Interviewer: How does an antibody hold a mostly helical surface where acidic side chains sit among small polar and hydrophobic ones? Our target is a DUF2267 domain-containing protein from a Hyphomicrobiales bacterium.

Its sequence is: MQDLVISIAAKMGIDEALAEKAVSIVLSLVQSQGDDGLVGQLFEKMPGADALATAGTTAIENGDGGGGLMGKLGGMLGGGAGDIMAAVAQLKSDGLDPSQIKEVGGEVLGFAKEKGGADLVDQITSSIPGLEKFL

The starting antibody Fv is: VH: DVKLVESGGGLVKLGGSLKLSCAASGFLFSLSKMSWVRQTPEKRLELVAVINGGGSHTYYPDTVKGRFTISRDNAQNTLYLQMSSLKSEDTALYYCARKSQGAFGYIEYWGQGTTLTVSS VL: DVVMTQTPLSLPVSLGDQASISCRSSQSLLGPNGNNYLHWYLQKPGQSPKLLIYKASNRASGVPDRFSGSGSGTDFTLKISRVEAEDLGVYFCSQSLQTLITFGGGTKLEIK

Computed backbone of the complex, before any changes:
């Protein structure tokens, strides 16, 4: 996971702390929204993904990016779409523009395909309601 | 500190229905995988439902599939178990439970439980 | 379904004794990266279960070092080096390799 964080930081011209936070938020979304068994198989092949996903969950909950308001809107929207919006709002609050958010998501999923294989990752992304709209 | 408080247990006749609730606090409920685990009078433990953080994926063993429905309200930090077509073997102490983060999560925290008794 | 078998069903001890509890699974709990998805819980009288050991050998927060877990694949052991009164209760093993977690039948640790 550290290699991915370093690569993203270099590609996007952001510091490693921001890159790590962004990766953590993407992994938190994957873990909270994906099929439990499939996500388990993927994270088994990505040492450190568990810890980063936990940190990402904390960042969404504690962030100033309207986490409380987005949490309320997420509850009103009934789940998957609301959680994706909360993750996007937190990334915007951290200073990422829409193209950078899309790039982080793509880099994380590309790394996941390298470690877990394209078939597993495609099944996971298909199991996340509405995710296709943000990739 | 993690707190899980179950409610809604009681005495129900065979074939009846009952809805359990669990109030959650002290953790990030909306992003946490949750479950219901029951303990029979013989003290055996059985997981009866799992739900992901978003509520889009639910899982049930064959013993309760089609009769039990797990759901969540992330705005109110509340977990539910709707039970129908109740059988005598459903008599148990029902725990609200939080699964650990990460691959193949185990039960990390348990509530105190609420009792369902199914009478003939 | 993964069947979890615990032995013994009852384990009478004197305080200060060593104790050993066995758990066997009907299929391997070893994941591709070498983790064993086998966990131990203690249910003290009148309480809900509490996590004791996770992933075969890791003590949960606040668990004394007299508790140790070992084993791999299908055969696992929980050991208590010196039993104290607060250790009395029912011990359960469980697997989490499947989303639908299953539990052993329990082992009651009690005073002779």
């Amino acid at each position: 996971m550290q290699d991915l964080v370093i690569s993203i930081a270099a590609k996007m011209g952001i510091d490693e702390a921001l890159a790590e936070k962004a990766v953590s938020i993407v992994l938190s979304l994957v873990q909270s929204q994906g099929d439990d068994g499939l996500v388990g198989q993927l994270f088994e092949k990505m040492p450190g993904a568990d810890a980063l996903a936990t940190a990402g969950t904390t960042a969404i909950e504690n962030g100033d990016g309207g986490g409380g308001l987005m949490g309320k809107l997420g509850g009103m929207l009934g789940g998957g779409a609301g959680d994706i919006m909360a993750a996007v709002a937190q990334l915007k609050s951290d200073g990422l523009d829409p193209s950078q958010i899309k790039e982080v998501g793509g880099e994380v999923l590309g790394f996941a395909k390298e470690k877990g294989g394209a078939d597993l990752v495609d099944q996971i992304t298909s199991s996340i309601p509405g995710l296709e709209k943000f990739l | 500190d993690v707190k899980l408080v179950e409610s809604g247990g009681g005495l129900v006749k065979l074939g009846g229905s009952l809805k359990l609730s669990c109030a959650a606090s002290g953790f990030l409920f909306s992003l946490s995988k949750m479950s219901w685990v029951r303990q029979t009078p013989e003290k055996r433990l059985e997981l009866v439902a799992v739900i992901n953080g978003g509520g889009s994926h639910t899982y049930y063993p064959d013993t309760v599939k089609g009769r039990f429905t797990i759901s969540r309200d992330n705005a109110q930090n509340t977990l539910y178990l709707q039970m129908s077509s109740l059988k005598s073997e459903d008599t148990a102490l029902y725990y609200c439970a939080r699964k650990s983060q990460g691959a193949f999560g185990y039960i990390e925290y348990w509530g105190q439980g609420t009792t369902l008794t199914v009478s003939s | 379904d993964v069947v979890m078998t615990q032995t013994p069903l009852s384990l009478p001890v004197s305080l200060g004794d060593q104790a050993s509890i066995s758990c066997r699974s009907s299929q391997s709990l070893l994941g591709p990266n070498g983790n064993n998805y086998l966990h131990w819980y203690l249910q003290k009288p009148g309480q809900s279960p509490k996590l004791l050991i996770y992933k075969a050998s890791n003590r949960a927060s606040g668990v004394p070092d007299r508790f140790s877990g070992s084993g791999s694949g299908t055969d696992f052991t929980l050991k208590i080096s010196r039993v104290e009164a607060e250790d009395l209760g029912v011990y359960f093993c469980s697997q989490s390799l499947q989303t639908l977690i299953t539990f052993g039948g329990g082992t009651k640790l009690e005073i002779k």

Designer: It has to offer polar partners for the carboxylates it covers while fitting the surface between them. All the structures and outcomes here are computed predictions, untested by experiment. Numbering is sequential along each chain; antibody residues carry VH or VL, and all others belong to the target.

Interviewer: The first trial is VH Gly102Glu, at a CDR-H3 glycine that grazes target Gln31 and Asp50. Does it favour binding or disfavour it?

Designer: Neither, the prediction suggests, so the start remains our baseline. The glutamate's backbone hydrogen-bonds to Gln31, but some packing on Thr57 and Gln41 disappears elsewhere, perhaps cancelling the gain.

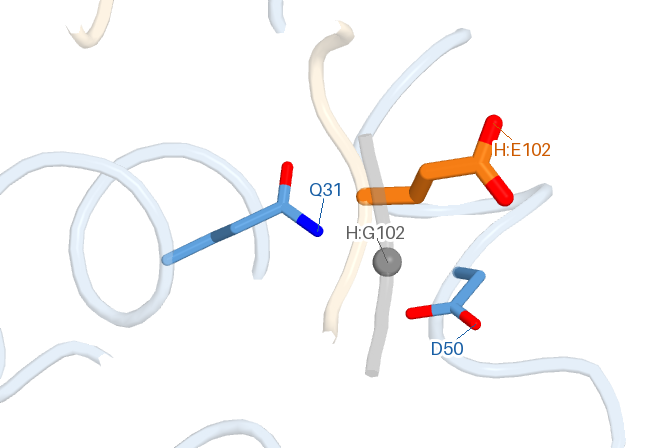
VH Gly102Glu near target Gln31 and Asp50, with the old residue gray, the new one orange and target residues blue. Only one of the repeated predictions is pictured each time, with dashes for its possible hydrogen bonds; the text goes by what most predictions agree on, which may be fewer bonds.

Interviewer: In CDR-L1, VL Pro32 rests against target Glu44. Would you keep the VL Pro32Ser variant or drop it?

Designer: Keep it; predicted binding improves, making it the baseline. Serine hydrogen-bonds to Glu44 through both backbone and side chain. Proline has neither an amide hydrogen nor a hydroxyl to offer, which probably explains the difference.

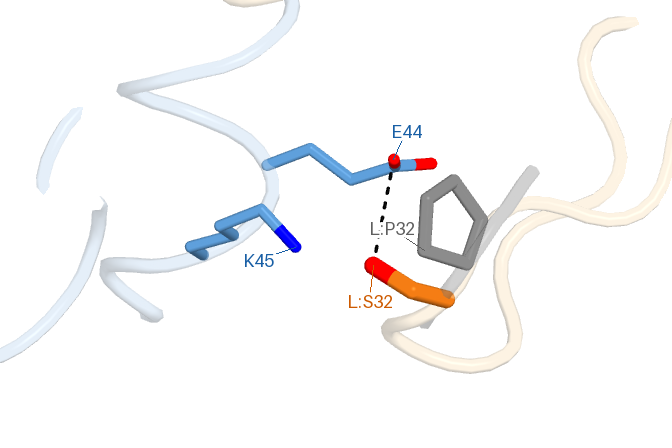
VL Pro32Ser beside target Glu44 and Lys45.

Interviewer: That serine bonds to Glu44, while VH Ser56 in CDR-H2 touches target Pro129. Would VH Ser56Asp with VL Ser32Thr strengthen the grip?

Designer: No, the modelled grip is far weaker, and both are dropped. No reliable bound structure emerges to explain it. Added negative charge near an acidic target could hurt, as could threonine's extra methyl group.

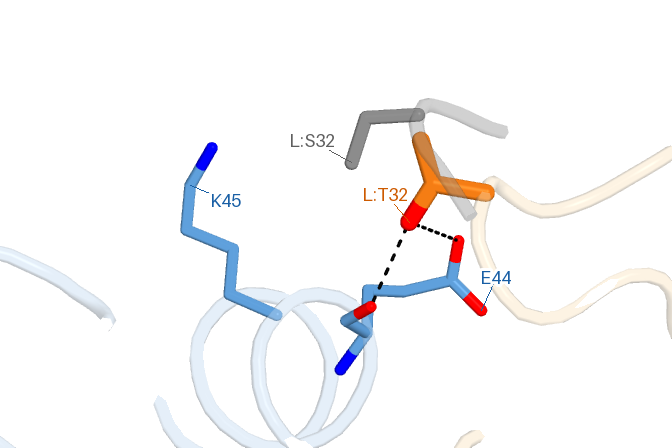
VL Ser32Thr with target Glu44 and Lys45.

Interviewer: VH Leu31 in CDR-H1 contacts target Ser32, Thr57 and Ile60. VH Tyr59 in CDR-H2 packs against and hydrogen-bonds to Asp35 and Asp36. Do VH Leu31Ile and VH Tyr59His make a weaker binder?

Designer: Yes, weaker by prediction, so the baseline stands. Isoleucine loses Ile60, and histidine keeps only the hydrogen bond to Asp35. Altered branching or shorter reach may be responsible; the trial cannot separate them.

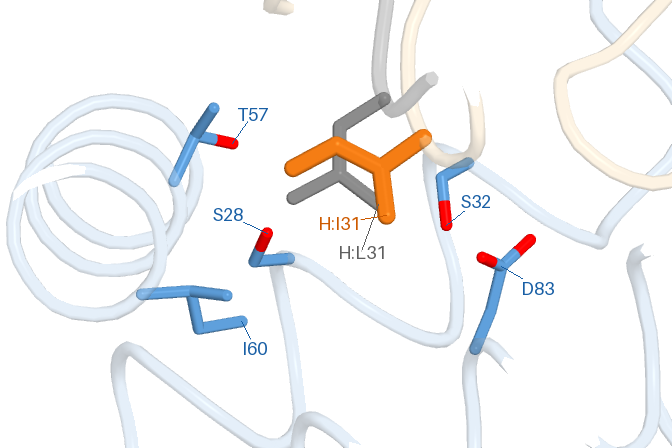
VH Leu31Ile among target Ser32, Thr57 and Ile60.

Interviewer: VH Phe104 in CDR-H3 lies against target Gly40, Gln41 and Glu44. Does VH Phe104Ser compromise binding relative to the baseline?

Designer: Yes, it compromises computed binding, and phenylalanine stays. Serine only brushes Asp50, and the salt bridge from VH Lys99 to Asp36 goes. The ring probably covers a stretch of helix that serine is too small to span.

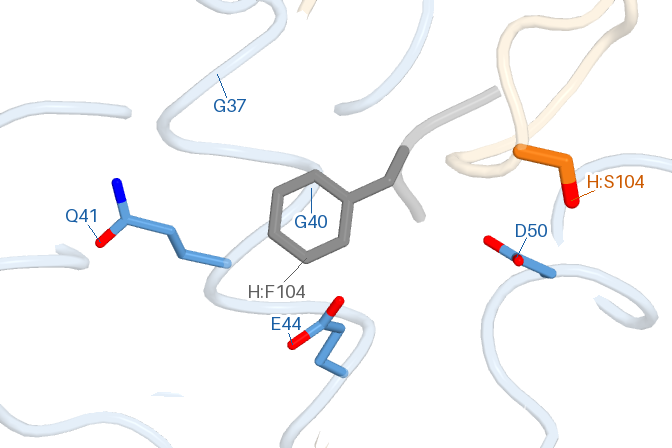
VH Phe104Ser with target Gly40, Gln41, Glu44 and Asp50.

Interviewer: Next come VH Leu31Met and VH Ser32Arg. The leucine touches target Ser32, Thr57 and Ile60, while its neighbour has no steady contact. Does the pair weaken or strengthen association?

Designer: Strengthens it in the model, and both enter the baseline. Methionine gives up Ile60 but adds Ser28, Leu29 and Asp83, while arginine skims Thr57. A flexible methionine may fit better, and arginine may suit the acidic surroundings, but neither can take sole credit.

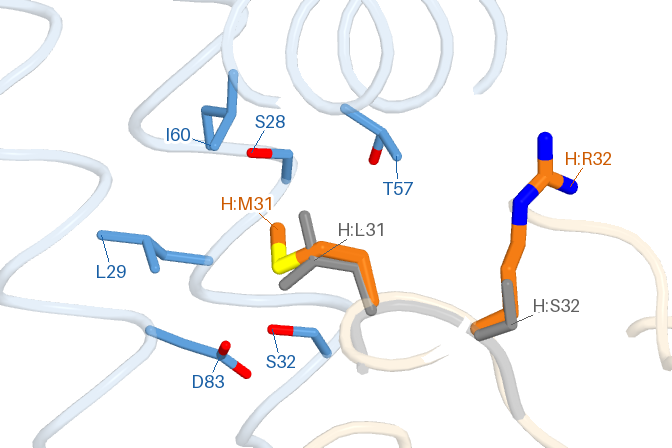
VH Leu31Met and VH Ser32Arg amid target Ser28, Leu29, Ser32, Thr57, Ile60 and Asp83.

Interviewer: VH Gly53 in CDR-H2 bonds backbone to backbone with target Ser32. VH Gln101 in CDR-H3 touches Gln31 and Thr54 and hydrogen-bonds to Thr57. Do VH Gly53His and VH Gln101Phe favour binding or disfavour it?

Designer: They heavily disfavour predicted binding, so neither stays. The complex is too uncertain to read contacts from. Histidine might crowd a close backbone approach, and phenylalanine cannot supply glutamine's hydrogen bond.

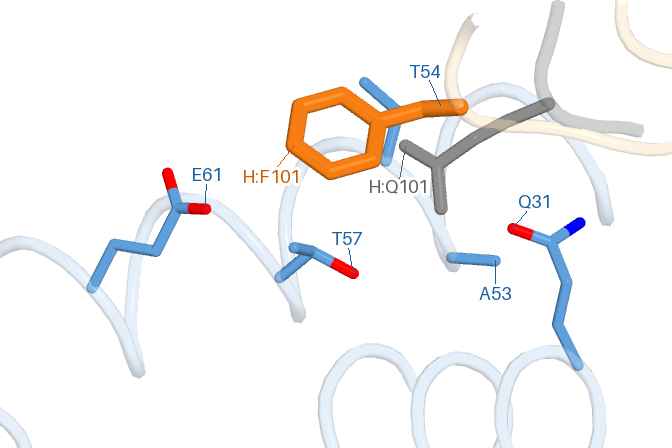
VH Gln101Phe near target Gln31, Thr54 and Thr57.

Interviewer: VH Lys33 in CDR-H1 forms a salt bridge with target Asp36. Would you keep VH Lys33Arg or drop it?

Designer: Keep it as the baseline; binding is expected to improve. Arginine retains the bridge and also reaches Gln31, plausibly thanks to its longer, broader side chain. Elsewhere, VH Arg32 gains a bridge to Glu61, although VH Met31 and VH Ala103 lose some packing.

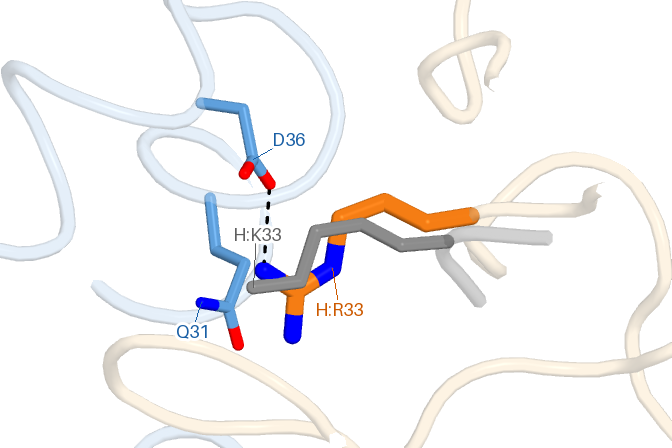
VH Lys33Arg with target Gln31 and Asp36.

Interviewer: Near that arginine, VH Ser30 hydrogen-bonds to target Asp83. Would VH Ser30Gly with VH Arg33Lys tighten the grip?

Designer: No, the predicted grip loosens, and the baseline holds. Glycine loses the Asp83 bond, while lysine bridges to Asp36 but misses Gln31. That fits the previous trial, though either loss could contribute.

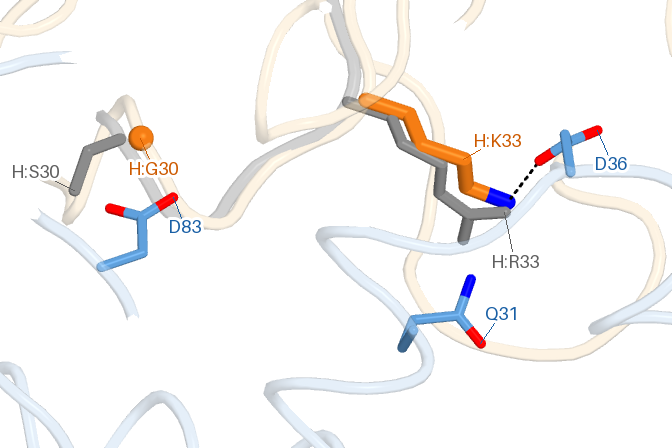
VH Arg33Lys and VH Ser30Gly with target Gln31, Asp36 and Asp83.

Interviewer: VL Gly31 in CDR-L1 makes only glancing contact with target Glu44. Does VL Gly31Leu make the binder weaker?

Designer: Yes, weaker as modelled, so glycine stays. Leucine packs against Glu44, but VL Tyr37 loses both its packing and its hydrogen bond there. A hydrophobic group seems to displace a polar partner of the carboxylate.

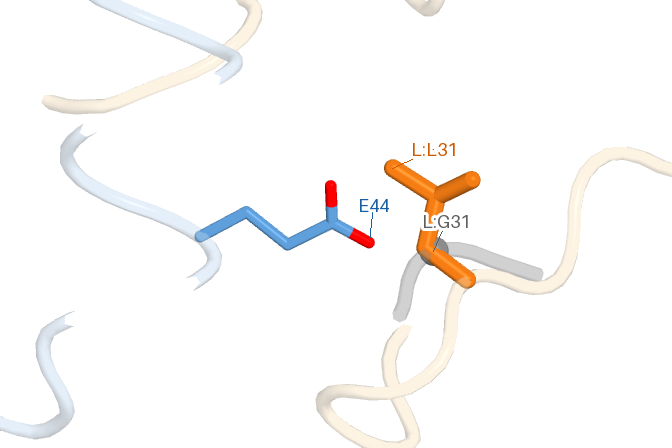
VL Gly31Leu beside target Glu44.

Interviewer: VL Thr99 in CDR-L3 sits against target Asp36 and hydrogen-bonds to it. Does VL Thr99Ser compromise binding?

Designer: Yes, the prediction says it does, and threonine remains. Serine has a hydroxyl too, yet hardly reaches Asp36 and Gly37. Threonine's methyl group may provide packing that holds the hydroxyl in position.

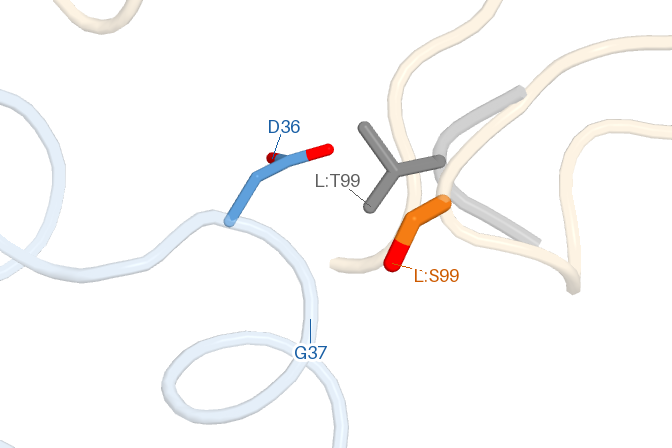
VL Thr99Ser near target Asp36 and Gly37.

Interviewer: VH Ala103 in CDR-H3 touches target Gly40 and bonds through its backbone to Asp50, while VL Ser32 bonds to Glu44. Do VH Ala103Ser and VL Ser32Pro weaken or strengthen association?

Designer: They weaken the computed association and are dropped. The new serine adds a hydrogen bond to Asp50, but VL Lys55 loses its salt bridge there, and proline forfeits the bonds to Glu44. The earlier proline comparison makes that mutation a suspect, leaving the effect of VH Ala103Ser uncertain.

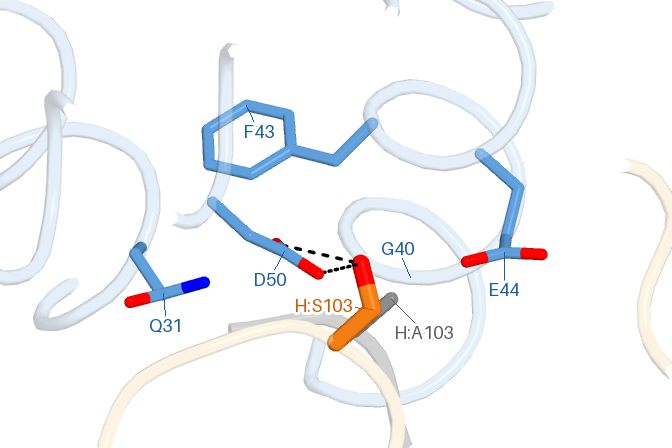
VH Ala103Ser with target Gly40, Phe43, Glu44 and Asp50.

Interviewer: VH Tyr59 hydrogen-bonds to target Asp35 and the backbone of Asp36, which it also leans on. Does VH Tyr59Gly favour binding or disfavour it?

Designer: Disfavours it in the model, so tyrosine stays. Glycine makes no lasting contact, and VL Thr99 also lets go of Asp36. The ring may help organise this patch across both chains.

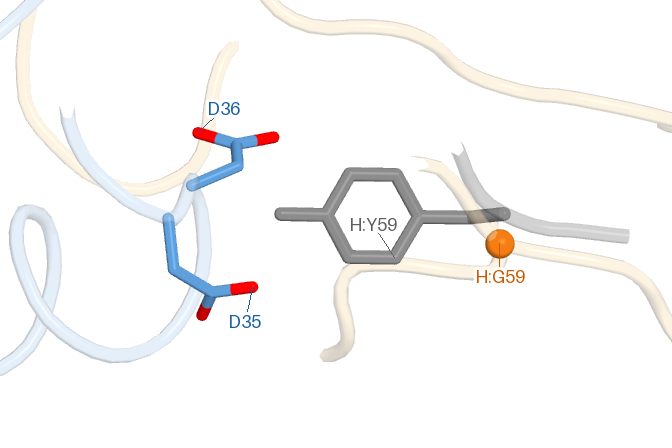
VH Tyr59Gly beside target Asp35 and Asp36.

Interviewer: VH Phe27 in CDR-H1 just brushes target Glu61. Would you keep VH Phe27Tyr or drop it?

Designer: Either way; predicted binding hardly shifts, so the baseline keeps phenylalanine. Tyrosine is just as peripheral to Glu61, its hydroxyl apparently finding no steady partner. A new bond from VH Ser56 to the Gln33 backbone brings no evident benefit.

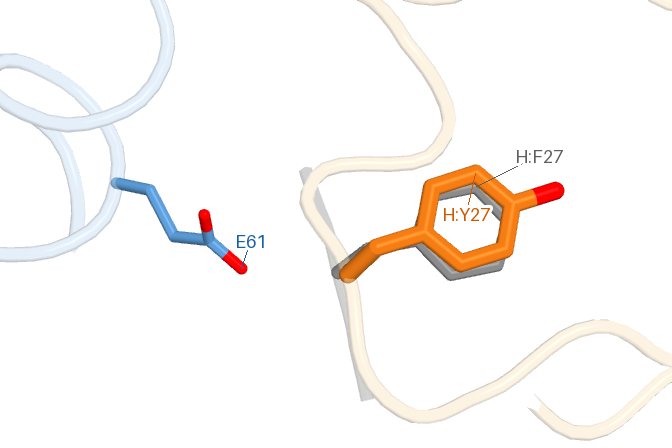
VH Phe27Tyr near target Glu61.

Interviewer: VH Ser56 touches target Pro129, and VL Thr99 bonds to Asp36. Would VH Ser56Val with VL Thr99His strengthen the grip?

Designer: No, they weaken the expected grip, and neither is retained. Valine leaves Pro129, histidine merely grazes Gly37, and VH Tyr59 loses Asp35 and Asp36. The bulkier histidine may disturb that patch, though valine could share the blame.

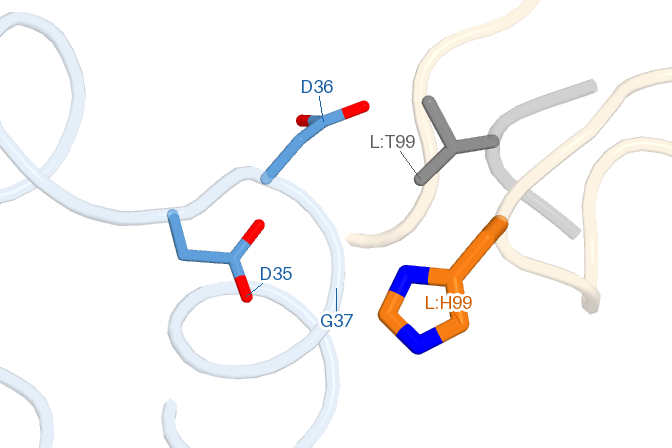
VL Thr99His with target Asp35, Asp36 and Gly37.

Interviewer: VH Gly105 in CDR-H3 has no stable contact, and VL Asn33 in CDR-L1 rests on target Glu44. Do VH Gly105Ser and VL Asn33Ser make a weaker binder?

Designer: No, a stronger one by prediction, and both join the baseline. VL Ser33 hydrogen-bonds to Glu44 through backbone and hydroxyl, while VH Ser105 skims Asp36. VH Gln101 gains contacts with Gln31 and Thr57, although VH Arg32 and VH Lys99 lose their salt bridges. The new hydrogen bonds may outweigh those losses, but neither mutation is tested alone.

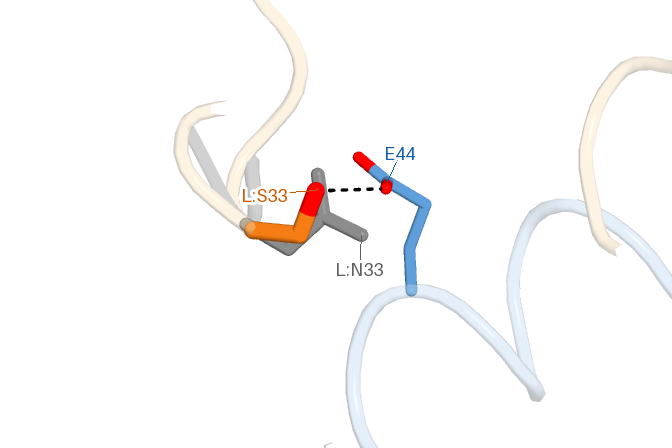
VL Asn33Ser beside target Glu44.

Interviewer: Which design comes out best overall?

Designer: That one, with predicted binding far better than the start and a confidently modelled interface. It carries Leu31Met, Ser32Arg, Lys33Arg and Gly105Ser in VH, and Pro32Ser and Asn33Ser in VL.

Its sequence is: VH: DVKLVESGGGLVKLGGSLKLSCAASGFLFSMRRMSWVRQTPEKRLELVAVINGGGSHTYYPDTVKGRFTISRDNAQNTLYLQMSSLKSEDTALYYCARKSQGAFSYIEYWGQGTTLTVSS VL: DVVMTQTPLSLPVSLGDQASISCRSSQSLLGSSGNNYLHWYLQKPGQSPKLLIYKASNRASGVPDRFSGSGSGTDFTLKISRVEAEDLGVYFCSQSLQTLITFGGGTKLEIK

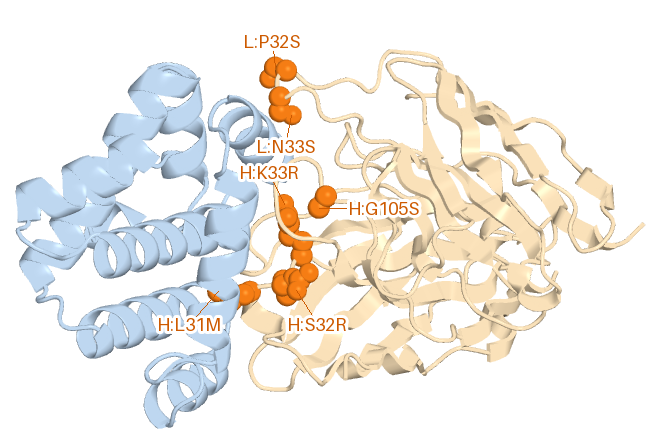
The whole final complex, with the target pale blue, the binder pale orange and side chains that differ from the start as orange spheres.

Interviewer: So what does this target want from a binder?

Designer: The predictions favour well-placed partners for its carboxylates. Around Asp35 and Asp36, that means VH Arg33 for charge, with VH Tyr59 and VL Thr99 combining hydroxyls and packing. Glu44 suits the small donors VL Ser32 and VL Ser33, alongside VL Tyr37. Asp50 pairs with VL Lys55, and Asp83 with VH Ser30.

Between the charges, they favour an aromatic ring at VH Phe104 and, within the combinations tried, a flexible VH Met31, a polar VH Gln101 and a compact VH Gly53 against the target backbone. They argue against trimming away VH Tyr59 or VH Phe104, placing leucine at VL position 31 or proline at VL position 32, and even removing the methyl of VL Thr99. A new contact appears worth little if it displaces a hydrogen bond that already serves one of these acidic residues.